Biochemist: How does an antibody grip helices where a few nonpolar side chains sit among so many glutamates? The target is an EAL domain-containing protein from Pseudomonas: MSRDGKDTVYCNIQMPLPQGRELLQLVAELRESGKHFALDSVLNEMQHELISSIEFVEEQLSGVGG

The starting Fv is: VH: QVQLVQSGAEVKKPGASVKVSCKASGYTFSSGLISWVRQAPGQGIEWMGWIIFRFGVTNYAQKVQGRVTMTTDRSTSTAYMDLRSLRSDDTAVYYCARNVLKRDGGGRSLYTDNVWGQGTTVTVSS VL: DVVMTQSPLSLPVTLGQPASISCRSSQSLLEFNGNQYLNWFQQRPGQSPRRLIYKVSNRDSGVPDRFSGSGSGTDFTLKISRVEAEDVGFYYCMQDLHYPYTFGGGTKVEIK

A model of the two together, with the target as the first chain:
């Protein structure tokens, strides 16, 4: 109904695999700290997106789905 | 049926450590999230933390941070939880649970394939 | 920590009758995109917990359709349309948006 995206920030970024793994670690640390409660939904999404994407890339590079 | 098999019951004295294992039965896995929770006798469920199986990245509940270490071994499809400096109020049944992270139809990530271990009773008494 | 408050703590019910369990969170579980991170777990006597419902209203695979979830923001409900003998046990709500993840205190469902 009122969701036309006018007040939404879109962030579509790419990064090399090693930087993705470092960012995942940082996001986990930020969430664990408990100091960024207002960001929890954003950090939750970032964490899940990073996990999913890194797993996909690493499976493609290894050729082994285990 | 997909199962997680946990190590056997432990009896420990205060100050000791315990290491609980959680292993895939009848299959192998190299991905997903392994959560650890505990349930004291006659009590509810307390989340202890999780580990991303593939990467070893952890998030611990603040209450146990500093005393807990969660690890994985991809070659044996096993996760471990090591709780140190045991106290009597650590007496509980400890459970592992595995979730596979997948996207929903709206492009949002969610945990699916919720599978639980059978539980490991840890008793801490002097 | 987000406090999850369940009611009732004990719910005696007649076989074949409906049951309803309430859960309230001390913080909103609503994410910007409309998702709500409220889950329901069942623990039968002597067994491990089992997830029944995720994201308020989505049944896990193999969960009978007599189980349904609803709610918004901070107030959530689990309903069993017709209680069966196998439904005896404890039910827990759980939030997985804010660390630490927290469970409600549980509701014991028993046949009267």
């Amino acid at each position: 109904m009122s969701r036309d995206g006018k007040d939404t920030v879109y962030c579509n970024i790419q990064m090399p695999l090693p930087q993705g793994r470092e960012l995942l670690q940082l996001v986990a640390e930020l969430r664990e700290s408990g100091k960024h409660f207002a960001l929890d939904s954003v950090l939750n999404e970032m964490q899940h997106e990073l996990i999913s994407s890194i797993e996909f890339v690493e499976e493609q590079l290894s050729g082994v789905g285990g | 049926q997909v199962q997680l098999v946990q190590s056997g019951a432990e009896v420990k004295k205060p100050g000791a450590s315990v290491k609980v294992s959680c292993k895939a039965s009848g299959y192998t896995f190299s991905s997903g999230l392994i959560s650890w929770v505990r349930q004291a006798p006659g009590q509810g469920i307390e989340w202890m933390g999780w580990i991303i199986f593939r990467f070893g990245v952890t998030n611990y509940a603040q209450k146990v941070q500093g005393r807990v270490t969660m690890t994985t071994d991809r070659s044996t499809s096993t996760a471990y939880m090591d709780l140190r400096s045991l106290r009597s109020d650590d007496t509980a049944v400890y459970y592992c649970a595995r979730n596979v992270l997948k996207r929903d139809g709206g492009g949002r990530s969610l945990y699916t394939d919720n599978v639980w271990g059978q539980g490991t009773t840890v008793t801490v008494s002097s | 920590d987000v406090v999850m408050t369940q009611s009732p703590l004990s719910l005696p019910v007649t076989l074949g009758q409906p049951a309803s369990i309430s859960c309230r969170s001390s913080q909103s579980l609503l994410e910007f995109n409309g998702n709500q991170y409220l889950n329901w777990f069942q623990q039968r006597p002597g067994q491990s917990p089992r997830r029944l419902i995720y994201k308020v209203s989505n049944r896990d695979s193999g969960v009978p359709d007599r189980f349904s979830g609803s709610g918004s923001g901070t107030d959530f409900t689990l309903k069993i349309s017709r209680v069966e003998a196998e439904d005896v046990g404890f039910y827990y709500c759980m939030q997985d948006l804010h660390y630490p993840y927290t469970f409600g205190g549980g509701t014991k469902v028993e046949i009267k």

Structural biologist: It has to cover nonpolar surface while accommodating charge. Every structure and outcome here is computed, not measured. Numbering is sequential along each chain; binder residues carry VH or VL, and the rest are the target's.

Biochemist: With leucine in place of VH Phe55 and glutamine in place of VL Asn33, is the complex more or less stable?

Structural biologist: More stable, by prediction, so this becomes the running best. In CDR-H2, the phenylalanine lies against Leu24, Ile54, Glu55 and Glu58, while leucine keeps only Ile54. VL Gln33 loses the asparagine's hydrogen bond to Glu45. VH Leu101 gains Ser52, but the contacts hardly explain the improvement, and neither change can be credited alone.

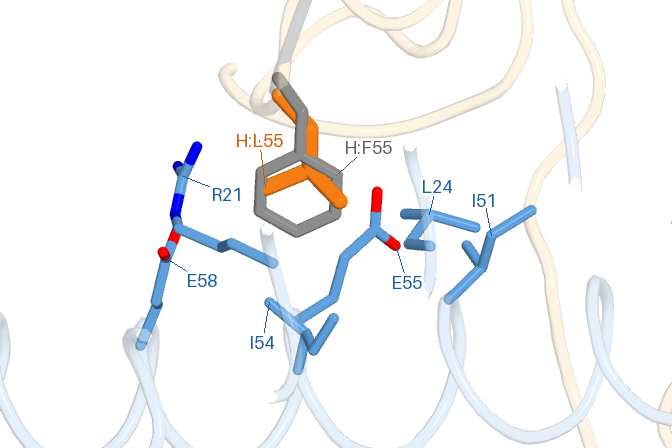
Leucine in place of VH Phe55 near Leu24, Ile54 and Glu58, with the old side chain gray, the new orange and target residues blue. Each close-up shows one of several predicted models, with close polar atoms joined by dashes; the text follows the consensus of the predictions, so the two can differ.

Biochemist: How does valine in place of VH Leu101 rank against the running best?

Structural biologist: Below it, in the predictions. This CDR-H3 leucine covers Ile51 and Ser52; valine reaches only Ile51, and is probably too short.

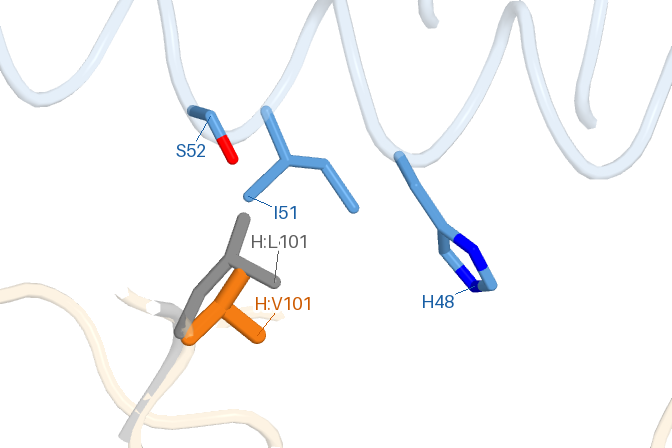
Valine in place of VH Leu101, with His48, Ile51 and Ser52.

Biochemist: Is threonine in place of VL Phe32 tolerated?

Structural biologist: No, predicted affinity falls. The CDR-L1 phenylalanine has no lasting target contact and threonine only grazes Ser41, so the contacts leave this unexplained.

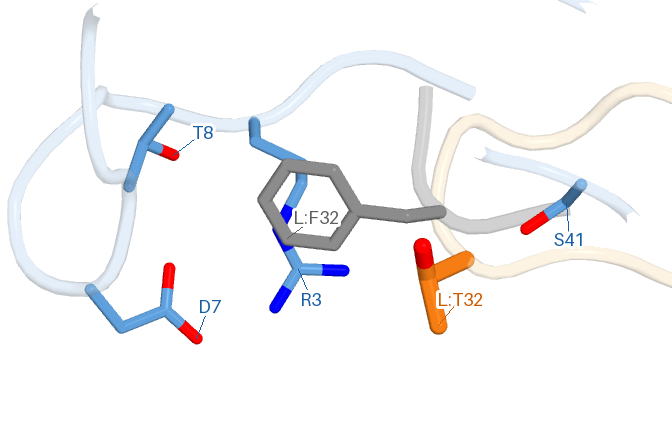
Threonine in place of VL Phe32, with Arg3, Thr8 and Ser41.

Biochemist: Could threonine in place of VH Arg103 weaken the interaction?

Structural biologist: Yes, it is predicted to. This CDR-H3 position trades a salt bridge with Glu49 for a backbone hydrogen bond to Ser52, and VH Arg108 loses its bridge to Glu45. Positive charge apparently suits this acidic stretch.

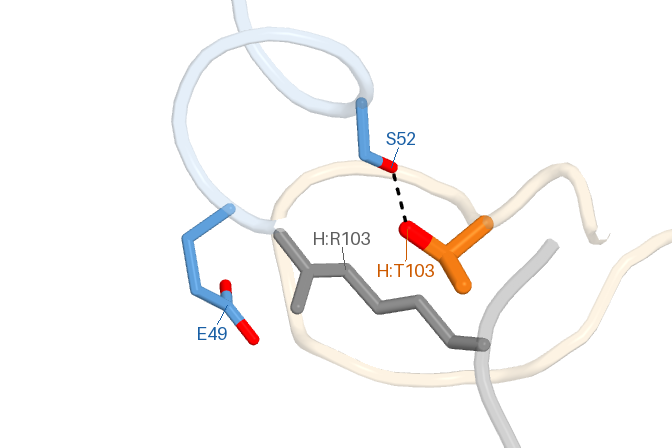
Threonine in place of VH Arg103, with Glu49 and Ser52.

Biochemist: Does a variant with tyrosine in place of VH Ser31 and glutamate in place of VH Leu55 bind more weakly or more strongly?

Structural biologist: More weakly, the predictions say. Like the CDR-H1 serine, tyrosine scarcely meets the target. The glutamate touches Arg21 and Ile54 but brings negative charge close to Glu55 and Glu58. Repulsion is plausible, though the two changes aren't separated.

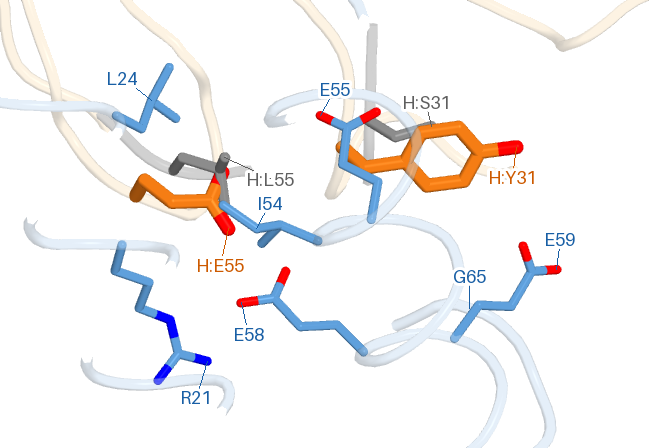
Glutamate in place of VH Leu55 and tyrosine in place of VH Ser31, with Arg21, Ile54, Glu55 and Glu58.

Biochemist: What happens to stability with tyrosine in place of VH Asn59 and glutamate in place of VL Tyr99?

Structural biologist: It is predicted to drop. The asparagine hydrogen-bonds to Gln47 and the Ala28 backbone; its replacement holds no contact. In CDR-L3, glutamate swaps tyrosine's packing and hydrogen bond with Arg31 for a salt bridge. The binder also sits differently, making blame hard to assign.

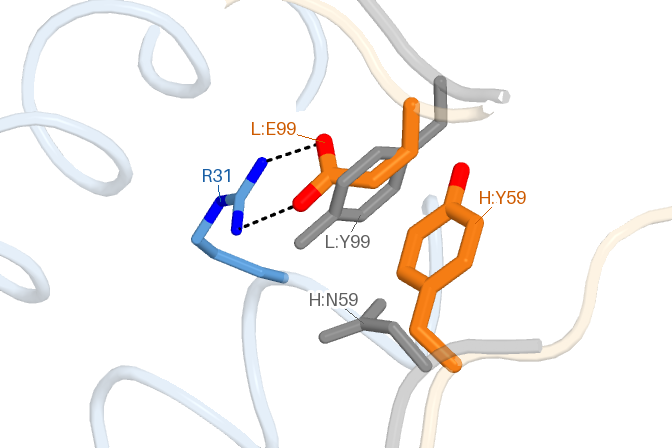
Glutamate in place of VL Tyr99 and tyrosine in place of VH Asn59, with Arg31, the old binder laid onto the new pose.

Biochemist: Where does isoleucine in place of VH Arg103 rank?

Structural biologist: Far below the running best, as computed. Isoleucine cannot pair with Glu49 as arginine does, but no reliable binding arrangement emerges, so its contacts can't be read.

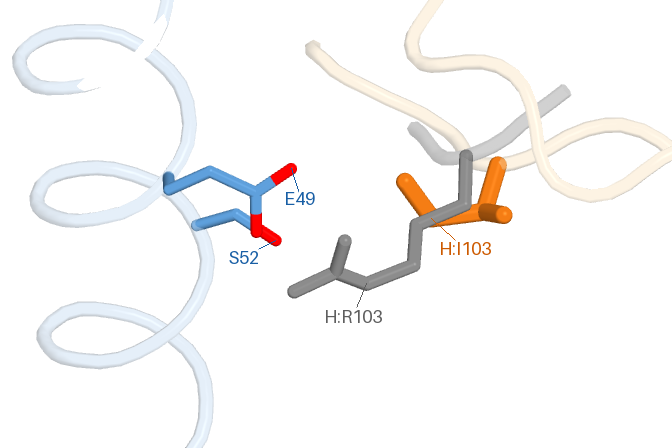
Isoleucine in place of VH Arg103, with Glu49 and Ser52, the variant laid onto the earlier design's pose.

Biochemist: Does affinity survive valine in place of VH Ile52?

Structural biologist: Yes, predicted affinity even improves, and this is the new running best. Both CDR-H2 side chains rest on Ile51. The smaller one may fit more easily, but the contacts show no difference.

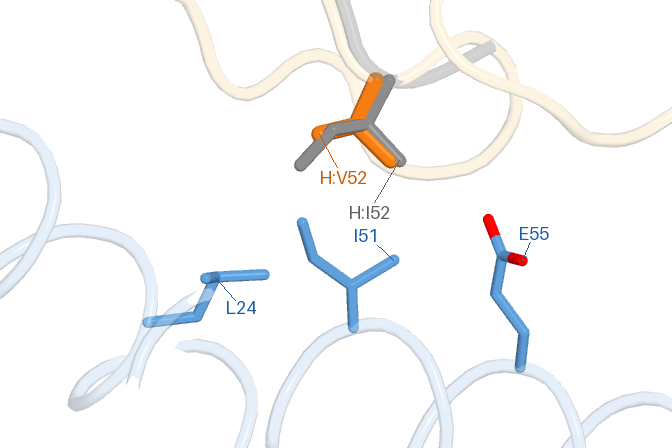
Valine in place of VH Ile52, with Leu24, Ile51 and Glu55.

Biochemist: Might tyrosine in place of VH Arg54 weaken binding?

Structural biologist: Yes, and the predicted loss is large. Arginine lies along Glu55 and Glu58 and forms a salt bridge with the latter, which tyrosine merely brushes. VH Asn59 also loses its hydrogen bonds to Ala28 and Gln47, suggesting the charge pair helps seat CDR-H2.

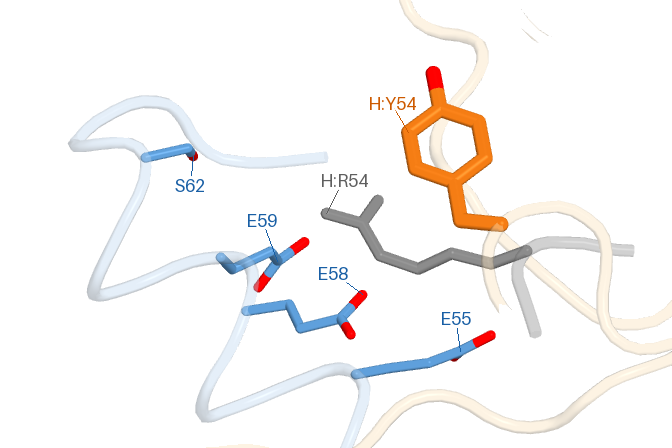
Tyrosine in place of VH Arg54, with Glu55 and Glu58.

Biochemist: Is binding weaker or stronger with phenylalanine in place of VH Val52 and serine in place of VH Arg103?

Structural biologist: Much weaker, by prediction. Phenylalanine still meets Ile51, while VL Tyr99 loses its hydrogen bond to Gln47. The arginine only skims Glu49 and Ser52 in this running best, and serine skims Ser52 alone. Added bulk and lost charge could both contribute.

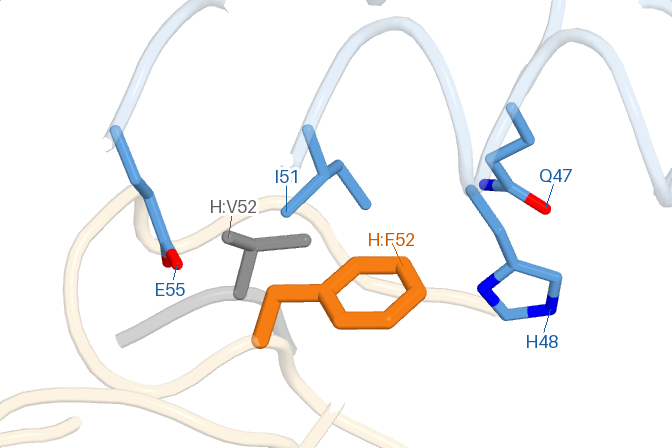
Phenylalanine in place of VH Val52, with Gln47, His48 and Ile51.

Biochemist: With threonine in place of VH Ser31 and serine in place of VH Arg103, is the complex more or less stable?

Structural biologist: Less stable, as modelled. Threonine sits closer against Glu55, but the new serine has no persistent contact. The arginine's removal is the likelier cause, given the earlier variants there, although it isn't isolated.

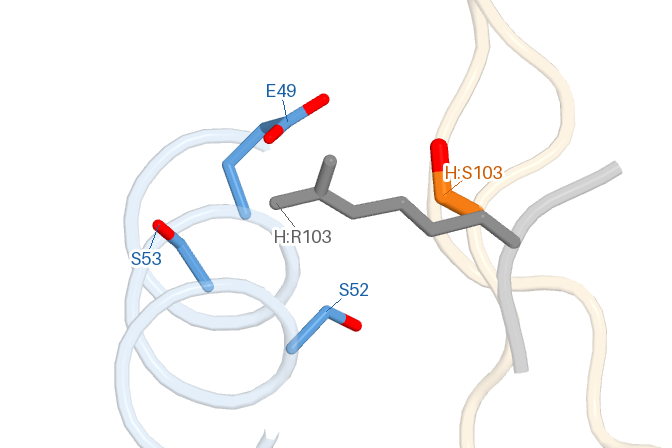
Serine in place of VH Arg103, with Glu49, Ser52 and Ser53.

Biochemist: How does alanine in place of VH Ser31 rank?

Structural biologist: Below the running best, in the predictions. Both residues only graze Glu55, so the contacts offer no explanation.

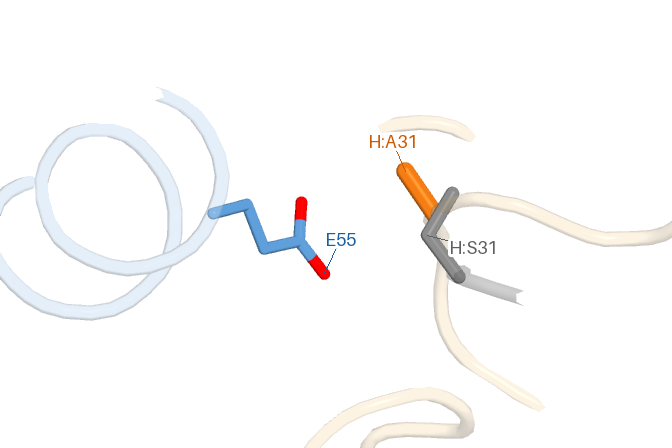
Alanine in place of VH Ser31, with Glu55.

Biochemist: Are aspartate in place of VH Leu101 and methionine in place of VH Ser109 tolerated?

Structural biologist: No, affinity is predicted to fall. Leucine's packing on Ile51 and Ser52 disappears, as does serine's on His48, and neither replacement holds a contact. VH Tyr111 lets go of His48 too. A carboxylate probably suits Ile51 poorly, but methionine may share the blame.

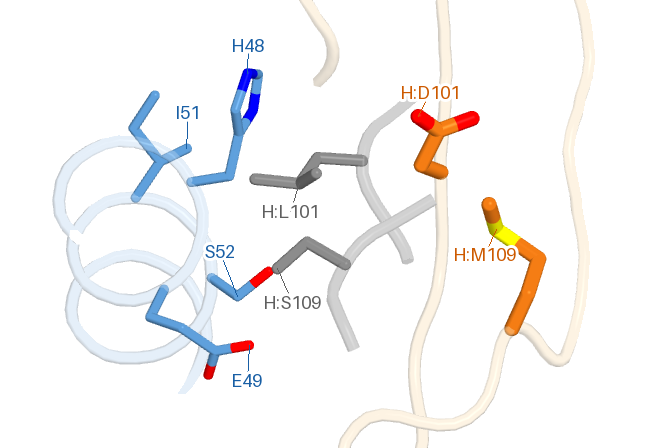
Aspartate in place of VH Leu101 and methionine in place of VH Ser109, with His48, Ile51 and Ser52.

Biochemist: Could leucine in place of VH Ser109 weaken the interaction?

Structural biologist: Unlikely; it is predicted to strengthen it, and becomes the running best. Serine meets only His48, whereas leucine spreads from CDR-H3 across His48, Glu49 and Ser52. That coverage seems to outweigh lost hydrogen bonds from VL Tyr37 to Asn44 and VL Tyr99 to Gln47.

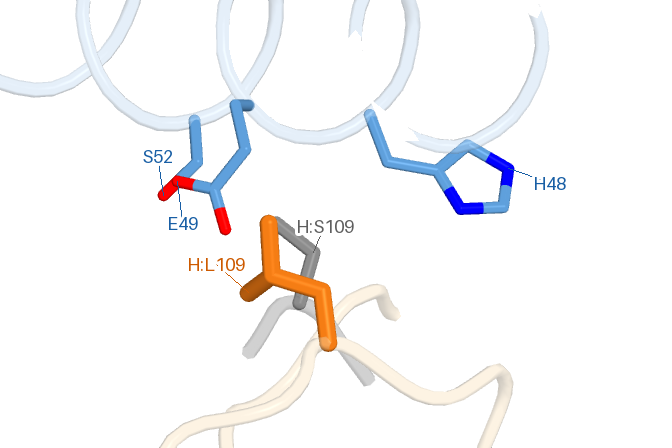
Leucine in place of VH Ser109, with His48, Glu49 and Ser52.

Biochemist: Does proline in place of VH Leu109 bind more weakly or more strongly?

Structural biologist: More weakly, the predictions suggest. Proline keeps His48 and Glu49 but misses Ser52, and its ring may also constrain the loop.

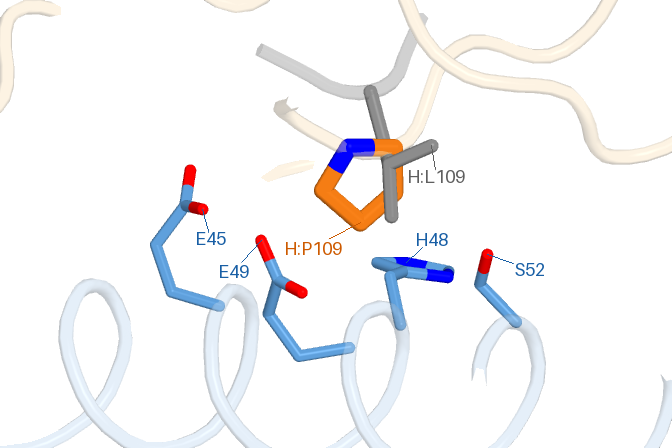
Proline in place of VH Leu109, with His48, Glu49 and Ser52.

Biochemist: Which design is best overall?

Structural biologist: The one carrying VH Val52, VH Leu55, VH Leu109 and VL Gln33. It ranks far above the start, with a confidently predicted interface: VH: QVQLVQSGAEVKKPGASVKVSCKASGYTFSSGLISWVRQAPGQGIEWMGWIVFRLGVTNYAQKVQGRVTMTTDRSTSTAYMDLRSLRSDDTAVYYCARNVLKRDGGGRLLYTDNVWGQGTTVTVSS VL: DVVMTQSPLSLPVTLGQPASISCRSSQSLLEFQGNQYLNWFQQRPGQSPRRLIYKVSNRDSGVPDRFSGSGSGTDFTLKISRVEAEDVGFYYCMQDLHYPYTFGGGTKVEIK

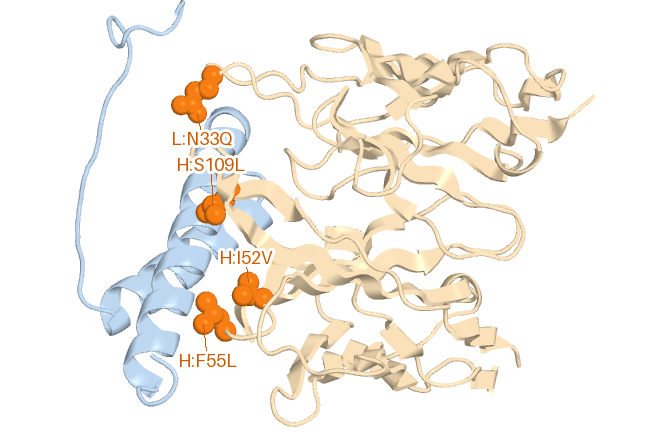
The final complex, target pale blue and binder pale orange, with side chains that differ from the start as orange spheres.

Biochemist: So what does this target want?

Structural biologist: The predictions favor aliphatic side chains of the right size along the helix from His48 to Ile54: VH Val52 and VH Leu101 on Ile51, VH Leu109 reaching Ser52, and, less certainly, VH Leu55 on Ile54. They favor arginines alongside, VH Arg54 for Glu58 and VH Arg103 for Glu49. VH Trp50, VH Asn59 and VH Tyr111 add packing and hydrogen bonds around Gln47 and His48, while VL Leu97, VL His98 and VL Tyr99 hold the surface around Arg31, Phe37 and Asp40.

They argue against removing either arginine, shortening VH Leu101, proline at VH 109, or casually replacing VH Ser31 and VL Phe32 despite their scant contact. On evidence from paired changes only, they also discourage a bulky ring at VH 52 and acidic side chains at VH 55 or VH 101.